Scientist: A phenylalanine on one of the target's helices stands out in a site crowded with lysine and arginine. The target is the ribonuclease P protein component from Bacteria division WOR-3: MVVRDLKKGNKREYSLPKSERLRGKREIDTLFSTGKRFRSGKILFIYLPATEQRAGFFASRKVGGAAKRNRVKRILREAYRMNKTIFKGLRIIFLAQENIEFKEAVEAIKSFPEGR

The starting design is an 86-residue minibinder: NDGLEDAERYKADIEDMLGFVLSMIEKLSGQPFFQKFLADFLAENPDAKAALETGEYTPEVVGALFQMIIDFIGEDDERQRAEAAQ

This is the structural model for those sequences.
């Protein structure tokens, strides 16, 4: 179990700053509609060049129920947070269609092609 | 105050999610694979079908439609990958 702070502090423990999150409907819509795709391990990456690096994390129902999907999204976010330099200059979506563990997510992320 | 701010953020997130969903449905509506996927989903989700017909959405329906779009993106990618392997 990972416990640093209780209730109020934990919301920010594994989160990205707001400026680094994909949030707007147009931004997400554009990525899903026209983004480049790369597949590594259990992750589908959908991305576009951008001046500001931003990321979003999604899990399909093939992963399982809501609790499992939320856990997978947290795993993807933490693996991204620890490896952000790989995605410099990109707006990127991470989509998992299978249950994934942290080590698998890091391995998939490290296979993402640099220099896009 | 934390509860009020969270409630307002929750409402804003739902409205953004709905905007995304409706935009994606419009953009994907010309694709036969999406038309079938959506029809199957609506057959199993009468509240979502009703919402699309009336324009009145609940947070639960918006969430279900959002997840349907995510599922479609994944399924469509797997389909394309399988076809490329033949």
């Amino acid at each position: 179990m990972v416990v640093r702070d209780l209730k109020k502090g934990n919301k920010r423990e594994y989160s990205l700053p707001k400026s680094e999150r994909l949030r707007g409907k147009r931004e997400i819509d554009t990525l899903f509609s026209t983004g480049k795709r790369f597949r590594s391990g259990k992750i589908l990456f959908i991305y576009l060049p951008a001046t500001e690096q931003r990321a979003g994390f999604f899990a399909s129902r093939k992963v399982g129920g809501a609790a499992k999907r939320n856990r997978v999204k947290r795993i993807l976010r933490e693996a991204y947070r620890m490896n952000k330099t790989i995605f410099k200059g990109l707006r990127i979506i991470f989509l998992a269609q299978e249950n994934i563990e942290f080590k698998e997510a890091v391995e998939a992320i490290k296979s993402f092609p640099e220099g896009r | 105050n934390d509860g009020l701010e969270d409630a307002e953020r929750y409402k804003a997130d739902i409205e953004d999610m709905l905007g995304f969903v409706l935009s994606m449905i419009e953009k994907l509506s010309g694709q036969p694979f999406f038309q079938k996927f959506l029809a199957d989903f609506l057959a199993e989700n009468p509240d979502a079908k009703a919402a699309l017909e009336t324009g009145e959405y609940t947070p639960e329906v918006v969430g279900a439609l959002f997840q349907m779009i995510i599922d479609f993106i994944g399924e469509d990618d797997e389909r394309q990958r399988a076809e490329a392997a033949q």

Colleague: That is target F32, which binder F20, I70 and I73 lie against. Every structure and binding outcome here is computed, not measured.

Scientist: The opening round is R9E+M24F. Binder R9 sits near the like-charged target K18, and M24 grazes target D29, F32 and S33. Would this tighten or loosen the predicted grip?

Colleague: Tighten it, making this the incumbent. E9 forms a salt bridge with target R77, while F24 only brushes F32. Replacing repulsion with attraction plausibly helps, though neither change is isolated.

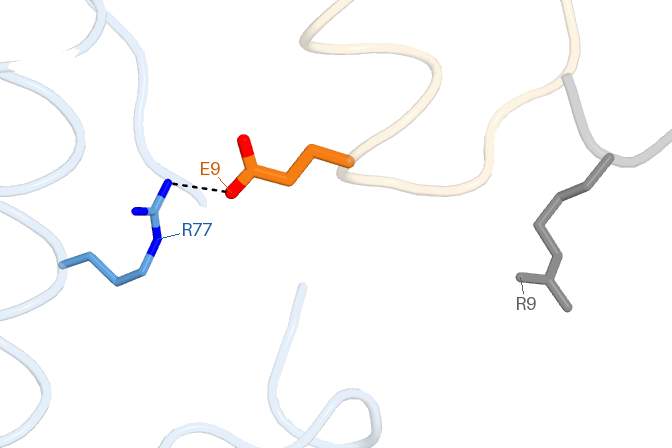
R9E near target R77, with the old side chain gray, the new one orange and target residues blue. In every panel, a dashed line is a polar contact in that particular model; some don't hold up in repeat predictions, and the text doesn't count them.

Scientist: Next is E78L, in helix 5. Binder E78 pairs with target K62 and rests on Q97. Would the binder bind better or worse?

Colleague: Better, by prediction, and it is kept. L78 lies against target R39, and binder I69 reaches F32. Leucine probably suits the greasy stem of that arginine.

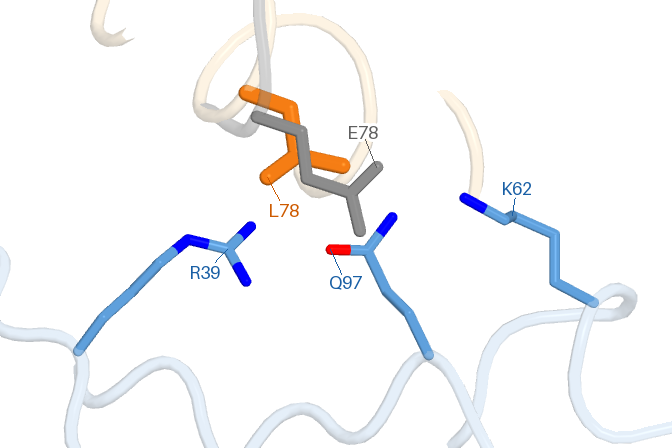
E78L with target R39, K62 and Q97.

Scientist: Evaluate the effect of E9P+D77T on affinity. Binder E9 now has no stable contact, while D77 pairs with target R39 and touches L44.

Colleague: Predicted affinity falls sharply, so we discard it. The pose shifts, P9 makes no lasting contact, and T77 hydrogen-bonds to target R37 but has no salt bridge. Either the lost charge or proline straining helix 1 could be responsible.

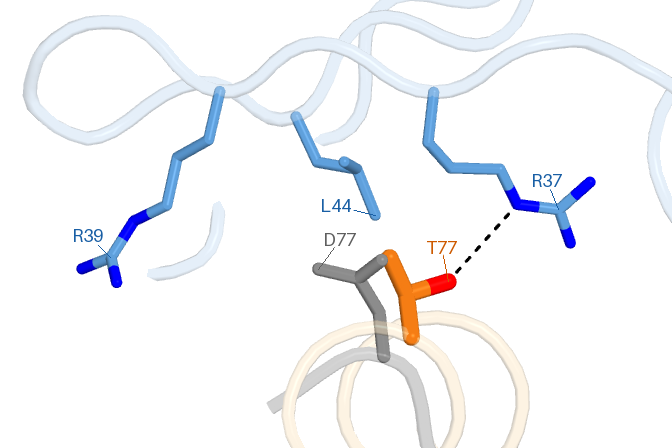
D77T with target R37, R39 and L44.

Scientist: Would F20Y+G74Y+E75H tighten or loosen the grip? Binder F20 nestles against target K25, I28, D29 and F32. G74's backbone bonds to target R39, and E75 engages K62 and Q97.

Colleague: Loosen it greatly in the prediction, and the incumbent stays. No reliable pose emerges, so there are no contacts to read. Tyrosine may not fit where glycine sat, but that is a guess.

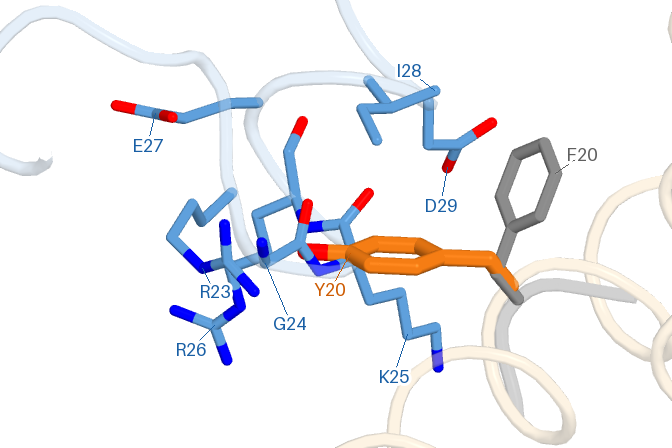
F20Y laid onto the earlier design's pose, beside target R23 through D29.

Scientist: Binder D2 has no persistent contact at present. Would binding be better or worse after D2N?

Colleague: Neither, it is expected to be similar, so D2 stays. N2 finds no partner either.

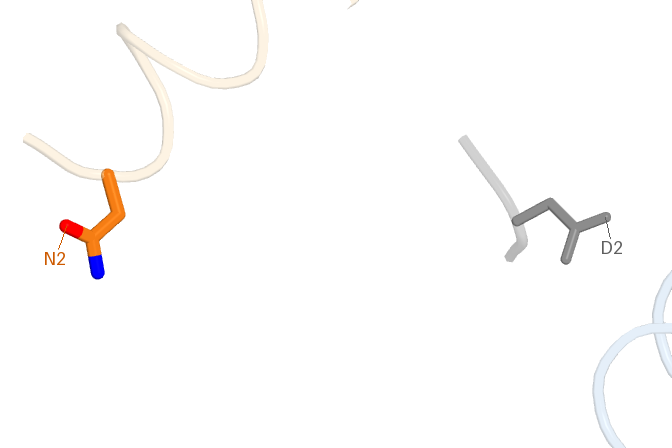
D2N, with no target residue close enough to draw.

Scientist: Evaluate I69Y+D77Y+L78E. Binder I69 touches target F32, D77 engages R39 and L44, and L78 leans on R39.

Colleague: Computed affinity decreases, and we drop it. Y69 still touches target F32, Y77 covers R37, R39 and L44, and E78 takes over the R39 salt bridge. Binder I73 loses target L95, so the bulkier rings may disturb neighboring packing.

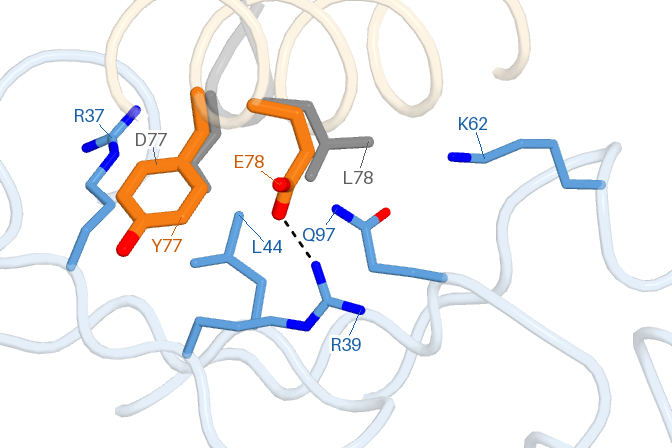
D77Y+L78E with target R37, R39, L44, K62 and Q97.

Scientist: Binder A12 sits in a loop without a regular partner. Would A12M tighten or loosen the grip?

Colleague: Tighten it, the model says, giving a new incumbent. M12 reaches target I28, plausibly burying more hydrophobic surface. The pose also shifts, bringing binder E8 to target A55 and K84, so methionine's own contact may be only part of it.

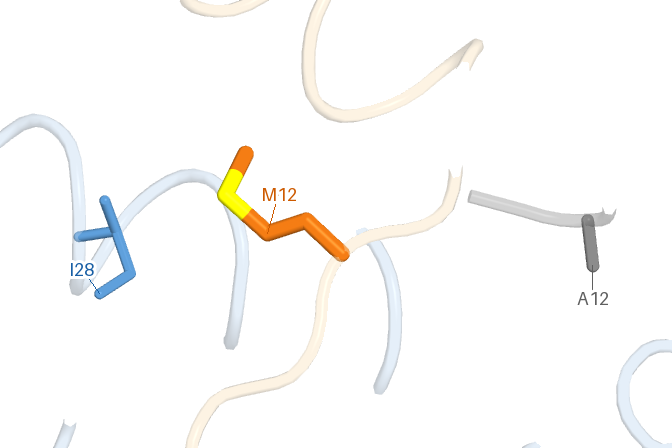
A12M with target I28.

Scientist: Its neighbor K11 also lacks a stable contact. Better or worse after K11G?

Colleague: Better, as modelled, and it carries forward. G11 only skims target R23 and G24, but the pose moves again. Binder E8 loses those new contacts, Y10 hydrogen-bonds to the backbones of target G24 and F57, and E9 pairs with K73. Glycine's flexibility may let Y10 settle in.

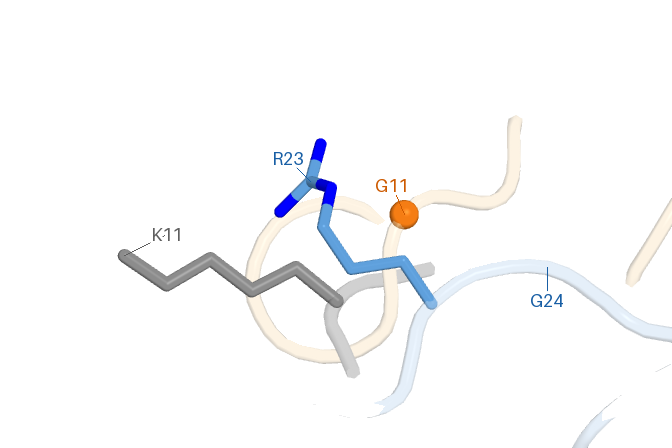
K11G with target R23 and G24.

Scientist: Evaluate D16E, in helix 2, where binder D16 rests on target K25.

Colleague: No discernible effect on predicted affinity, so D16 remains. E16 grazes target G24 and K25, and binder M12 slips off I28. The longer acid seems to offer nothing extra.

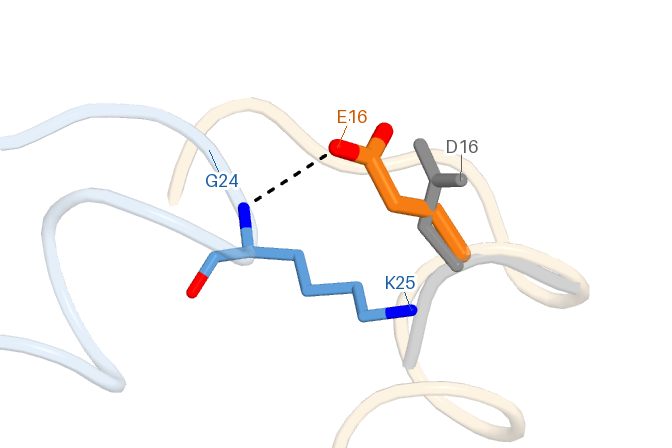
D16E with target G24 and K25.

Scientist: Would F20N+L78S tighten or loosen the grip? Binder F20 covers target K25, I28, D29 and F32, and L78 lies on R39.

Colleague: Loosen it, by prediction, so both stay as they were. N20 hydrogen-bonds to the target backbone around G24 to D29 but misses F32, and S78 bonds to Q97. Binder Y10 also loses contacts. The new polar bonds apparently cannot repay the lost hydrophobic packing.

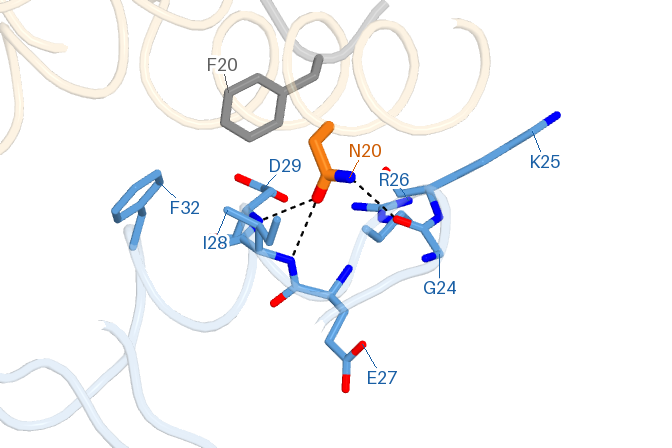
F20N with target G24 through D29 and F32.

Scientist: Binder I70 sits against target F58. Better or worse after I70T?

Colleague: Neither, the prediction is similar, and I70 stays. T70 touches target F58 and L95. Threonine is branched like isoleucine and has a methyl group, which may suffice.

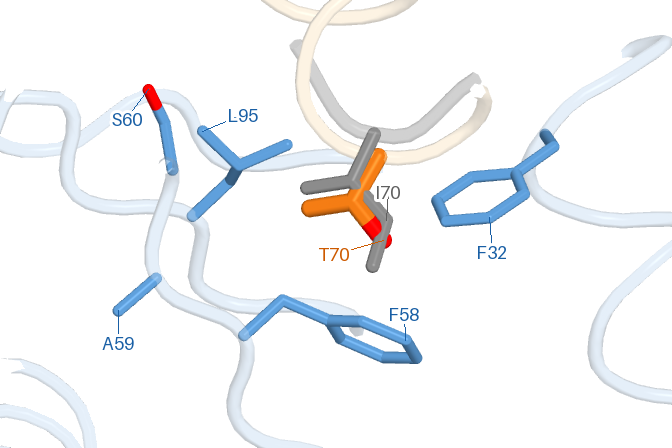
I70T with target F32, F58, A59, S60 and L95.

Scientist: Evaluate G3A+M17L+A64D. None of these binder residues holds a steady contact.

Colleague: Predicted affinity increases, and this becomes the incumbent. The replacements make no stable contacts either, so the cause is unclear. Elsewhere, binder D2 gains target A66 and K73, and D6 gains F58. Alanine might steady helix 1, and aspartate suits a positive target, but neither is tested alone.

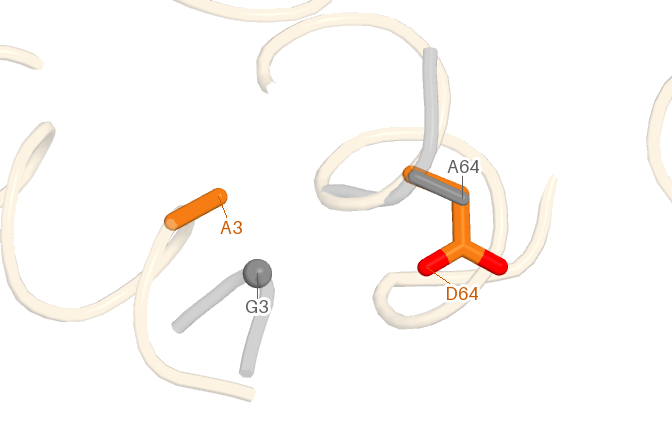
A64D and G3A, with no target residue close enough to draw.

Scientist: Binder K27 pairs with target D29 and hydrogen-bonds to S33. Would K27D tighten or loosen the grip?

Colleague: Neither, likely, going by the model, and K27 is retained. D27 loses both contacts, which suggests they contribute little.

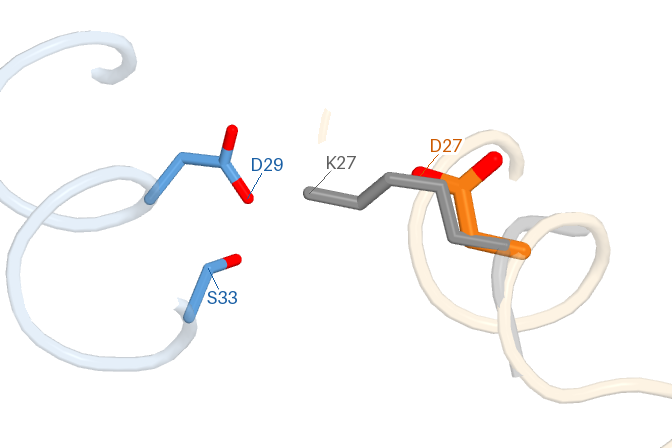
K27D with target D29 and S33.

Scientist: Better or worse after M12G+L78E? Binder M12 now lies on target G24 and K25, and L78 on R39.

Colleague: Much worse in the prediction, so it is rejected. G12 loses its contacts, E78 returns to target K62 and Q97, and binder F20 comes off I28. Both changes remove side chains that were favored individually, so both probably contribute.

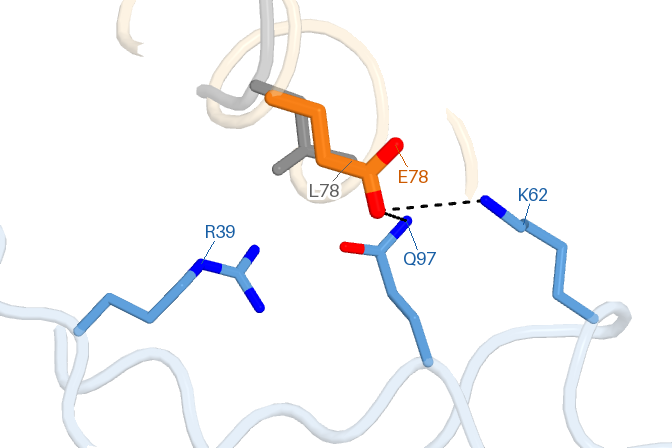
L78E with target R39, K62 and Q97.

Scientist: Evaluate F41H, in helix 3, where binder F41 just brushes target R61.

Colleague: No discernible effect on computed affinity, and F41 stays. Histidine brushes the same arginine, so the position seems peripheral.

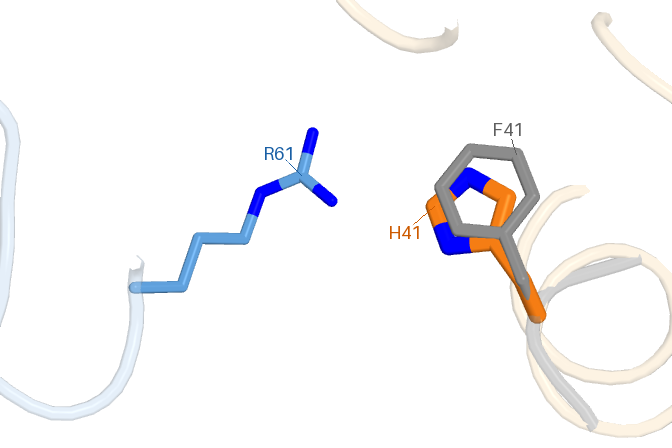
F41H with target R61.

Scientist: Would E9N+K27R+D77E tighten or loosen the grip? Binder E9 now contacts target R21, K27 engages D29 and S33, and D77 touches L44 while pairing with R37 and R39.

Colleague: Neither, the model suggests, so the incumbent stands. N9 skims target R21 and L22, R27 pairs with D29, and E77 keeps L44 and the R39 salt bridge. Preserving the acid at 77 may explain some of this tolerance.

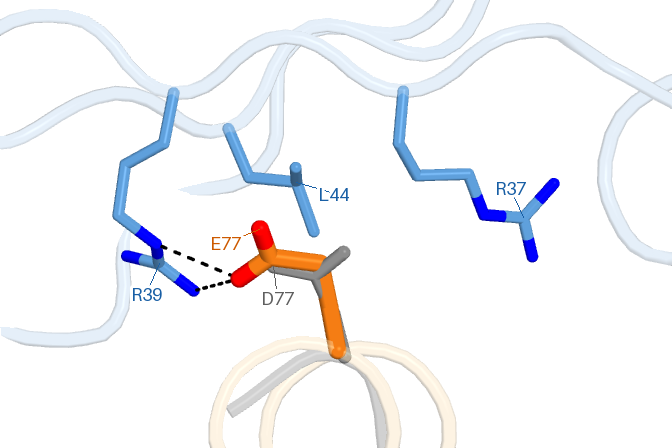
D77E with target R37, R39 and L44.

Scientist: Better or worse after Y10T+D71F? Binder Y10 fits among target R21, L22, I28, G56 and F58, bonding to the G24 and F57 backbones. D71 touches target S60 and grips R61 by salt bridge and hydrogen bond.

Colleague: Far worse, as predicted, and we discard it. T10 retains only target G24, I28 and F58, while F71 rests on R61 and K62 without polar bonds. Shrinking the ring and removing the acid could each be costly.

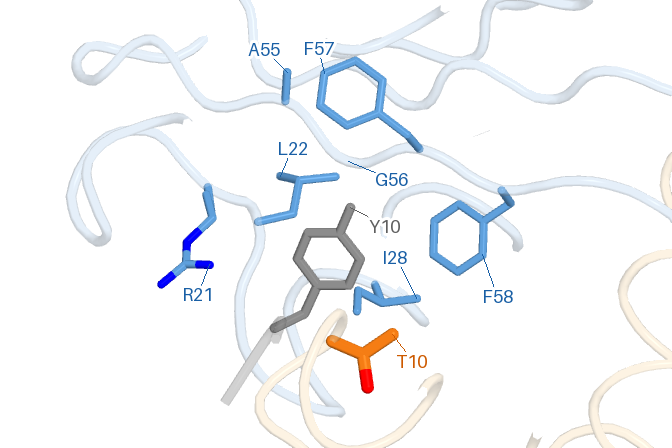
Y10T with target R21, L22, I28 and A55 through F58.

Scientist: Evaluate E75K+D77S. Binder E75 pairs with target K62 and bonds to Q97, while D77 engages R37, R39 and L44.

Colleague: Expected affinity decreases, so both acids stay. K75 merely grazes target Q97, and S77 keeps only L44. Losing salt bridges while adding positive charge probably suits this basic surface poorly.

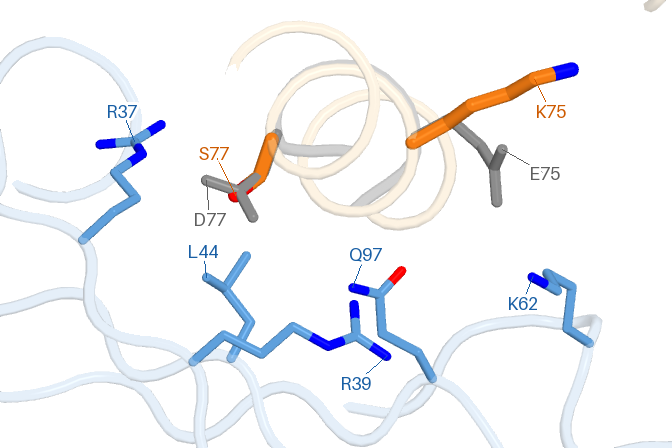
D77S+E75K with target R37, R39, L44, K62 and Q97.

Scientist: Would Y10H+F24L+L78H tighten or loosen the grip? Binder Y10 occupies its pocket beside target F58, F24 rests on F32, and L78 on R39.

Colleague: Loosen it, according to the model, so it is set aside. H10 keeps much of the pocket but loses target R21 and the F57 bond. L24 only skims D29 and F32, and H78 has no stable partner. Thinner packing at all three positions is a plausible cause.

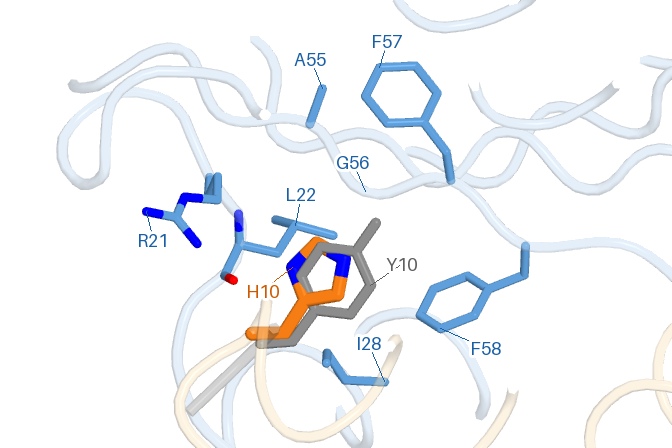
Y10H with target R21, L22, I28 and A55 through F58.

Scientist: Which design comes out best overall?

Colleague: The incumbent carrying G3A+R9E+K11G+A12M+M17L+M24F+A64D+E78L. It has a confident modelled interface and is predicted to bind far better than the start: NDALEDAEEYGMDIEDLLGFVLSFIEKLSGQPFFQKFLADFLAENPDAKAALETGEYTPEVVGDLFQMIIDFIGEDDLRQRAEAAQ

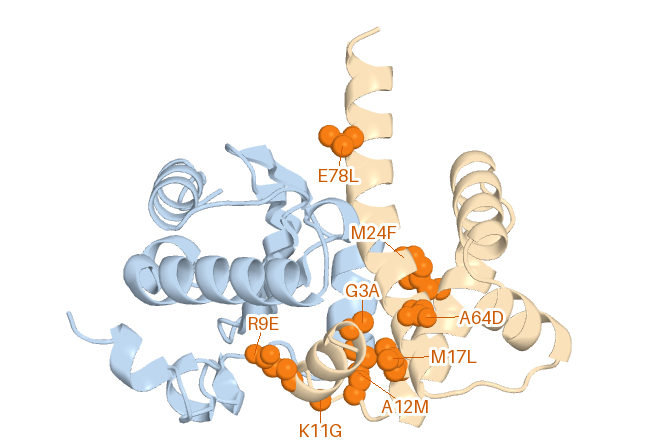
The final complex, with the target pale blue, the binder pale orange and side chains that differ from the start as orange spheres.

Scientist: So what does this target want from a binder?

Colleague: The predictions favor hydrophobic packing bordered by acids. Binder Y10 fills the pocket by target L22, I28 and F58. Binder F20, F24, I69 and I73 cover target F32, while F66 and I70 meet F58. Acids at binder 71, 75 and 77 face target R61, K62, R37 and R39, and D2 and D6 face K73.

The clearest evidence, from single changes, favors glycine at binder 11, methionine at 12 and leucine at 78. Positions 2, 16, 27, 41 and 70 tolerate the single changes tried. The predictions argue against shrinking Y10, making F20 polar or stripping the acids from helix 5, and possibly against proline at 9 or bulk at 74, though those warnings all come from combined changes.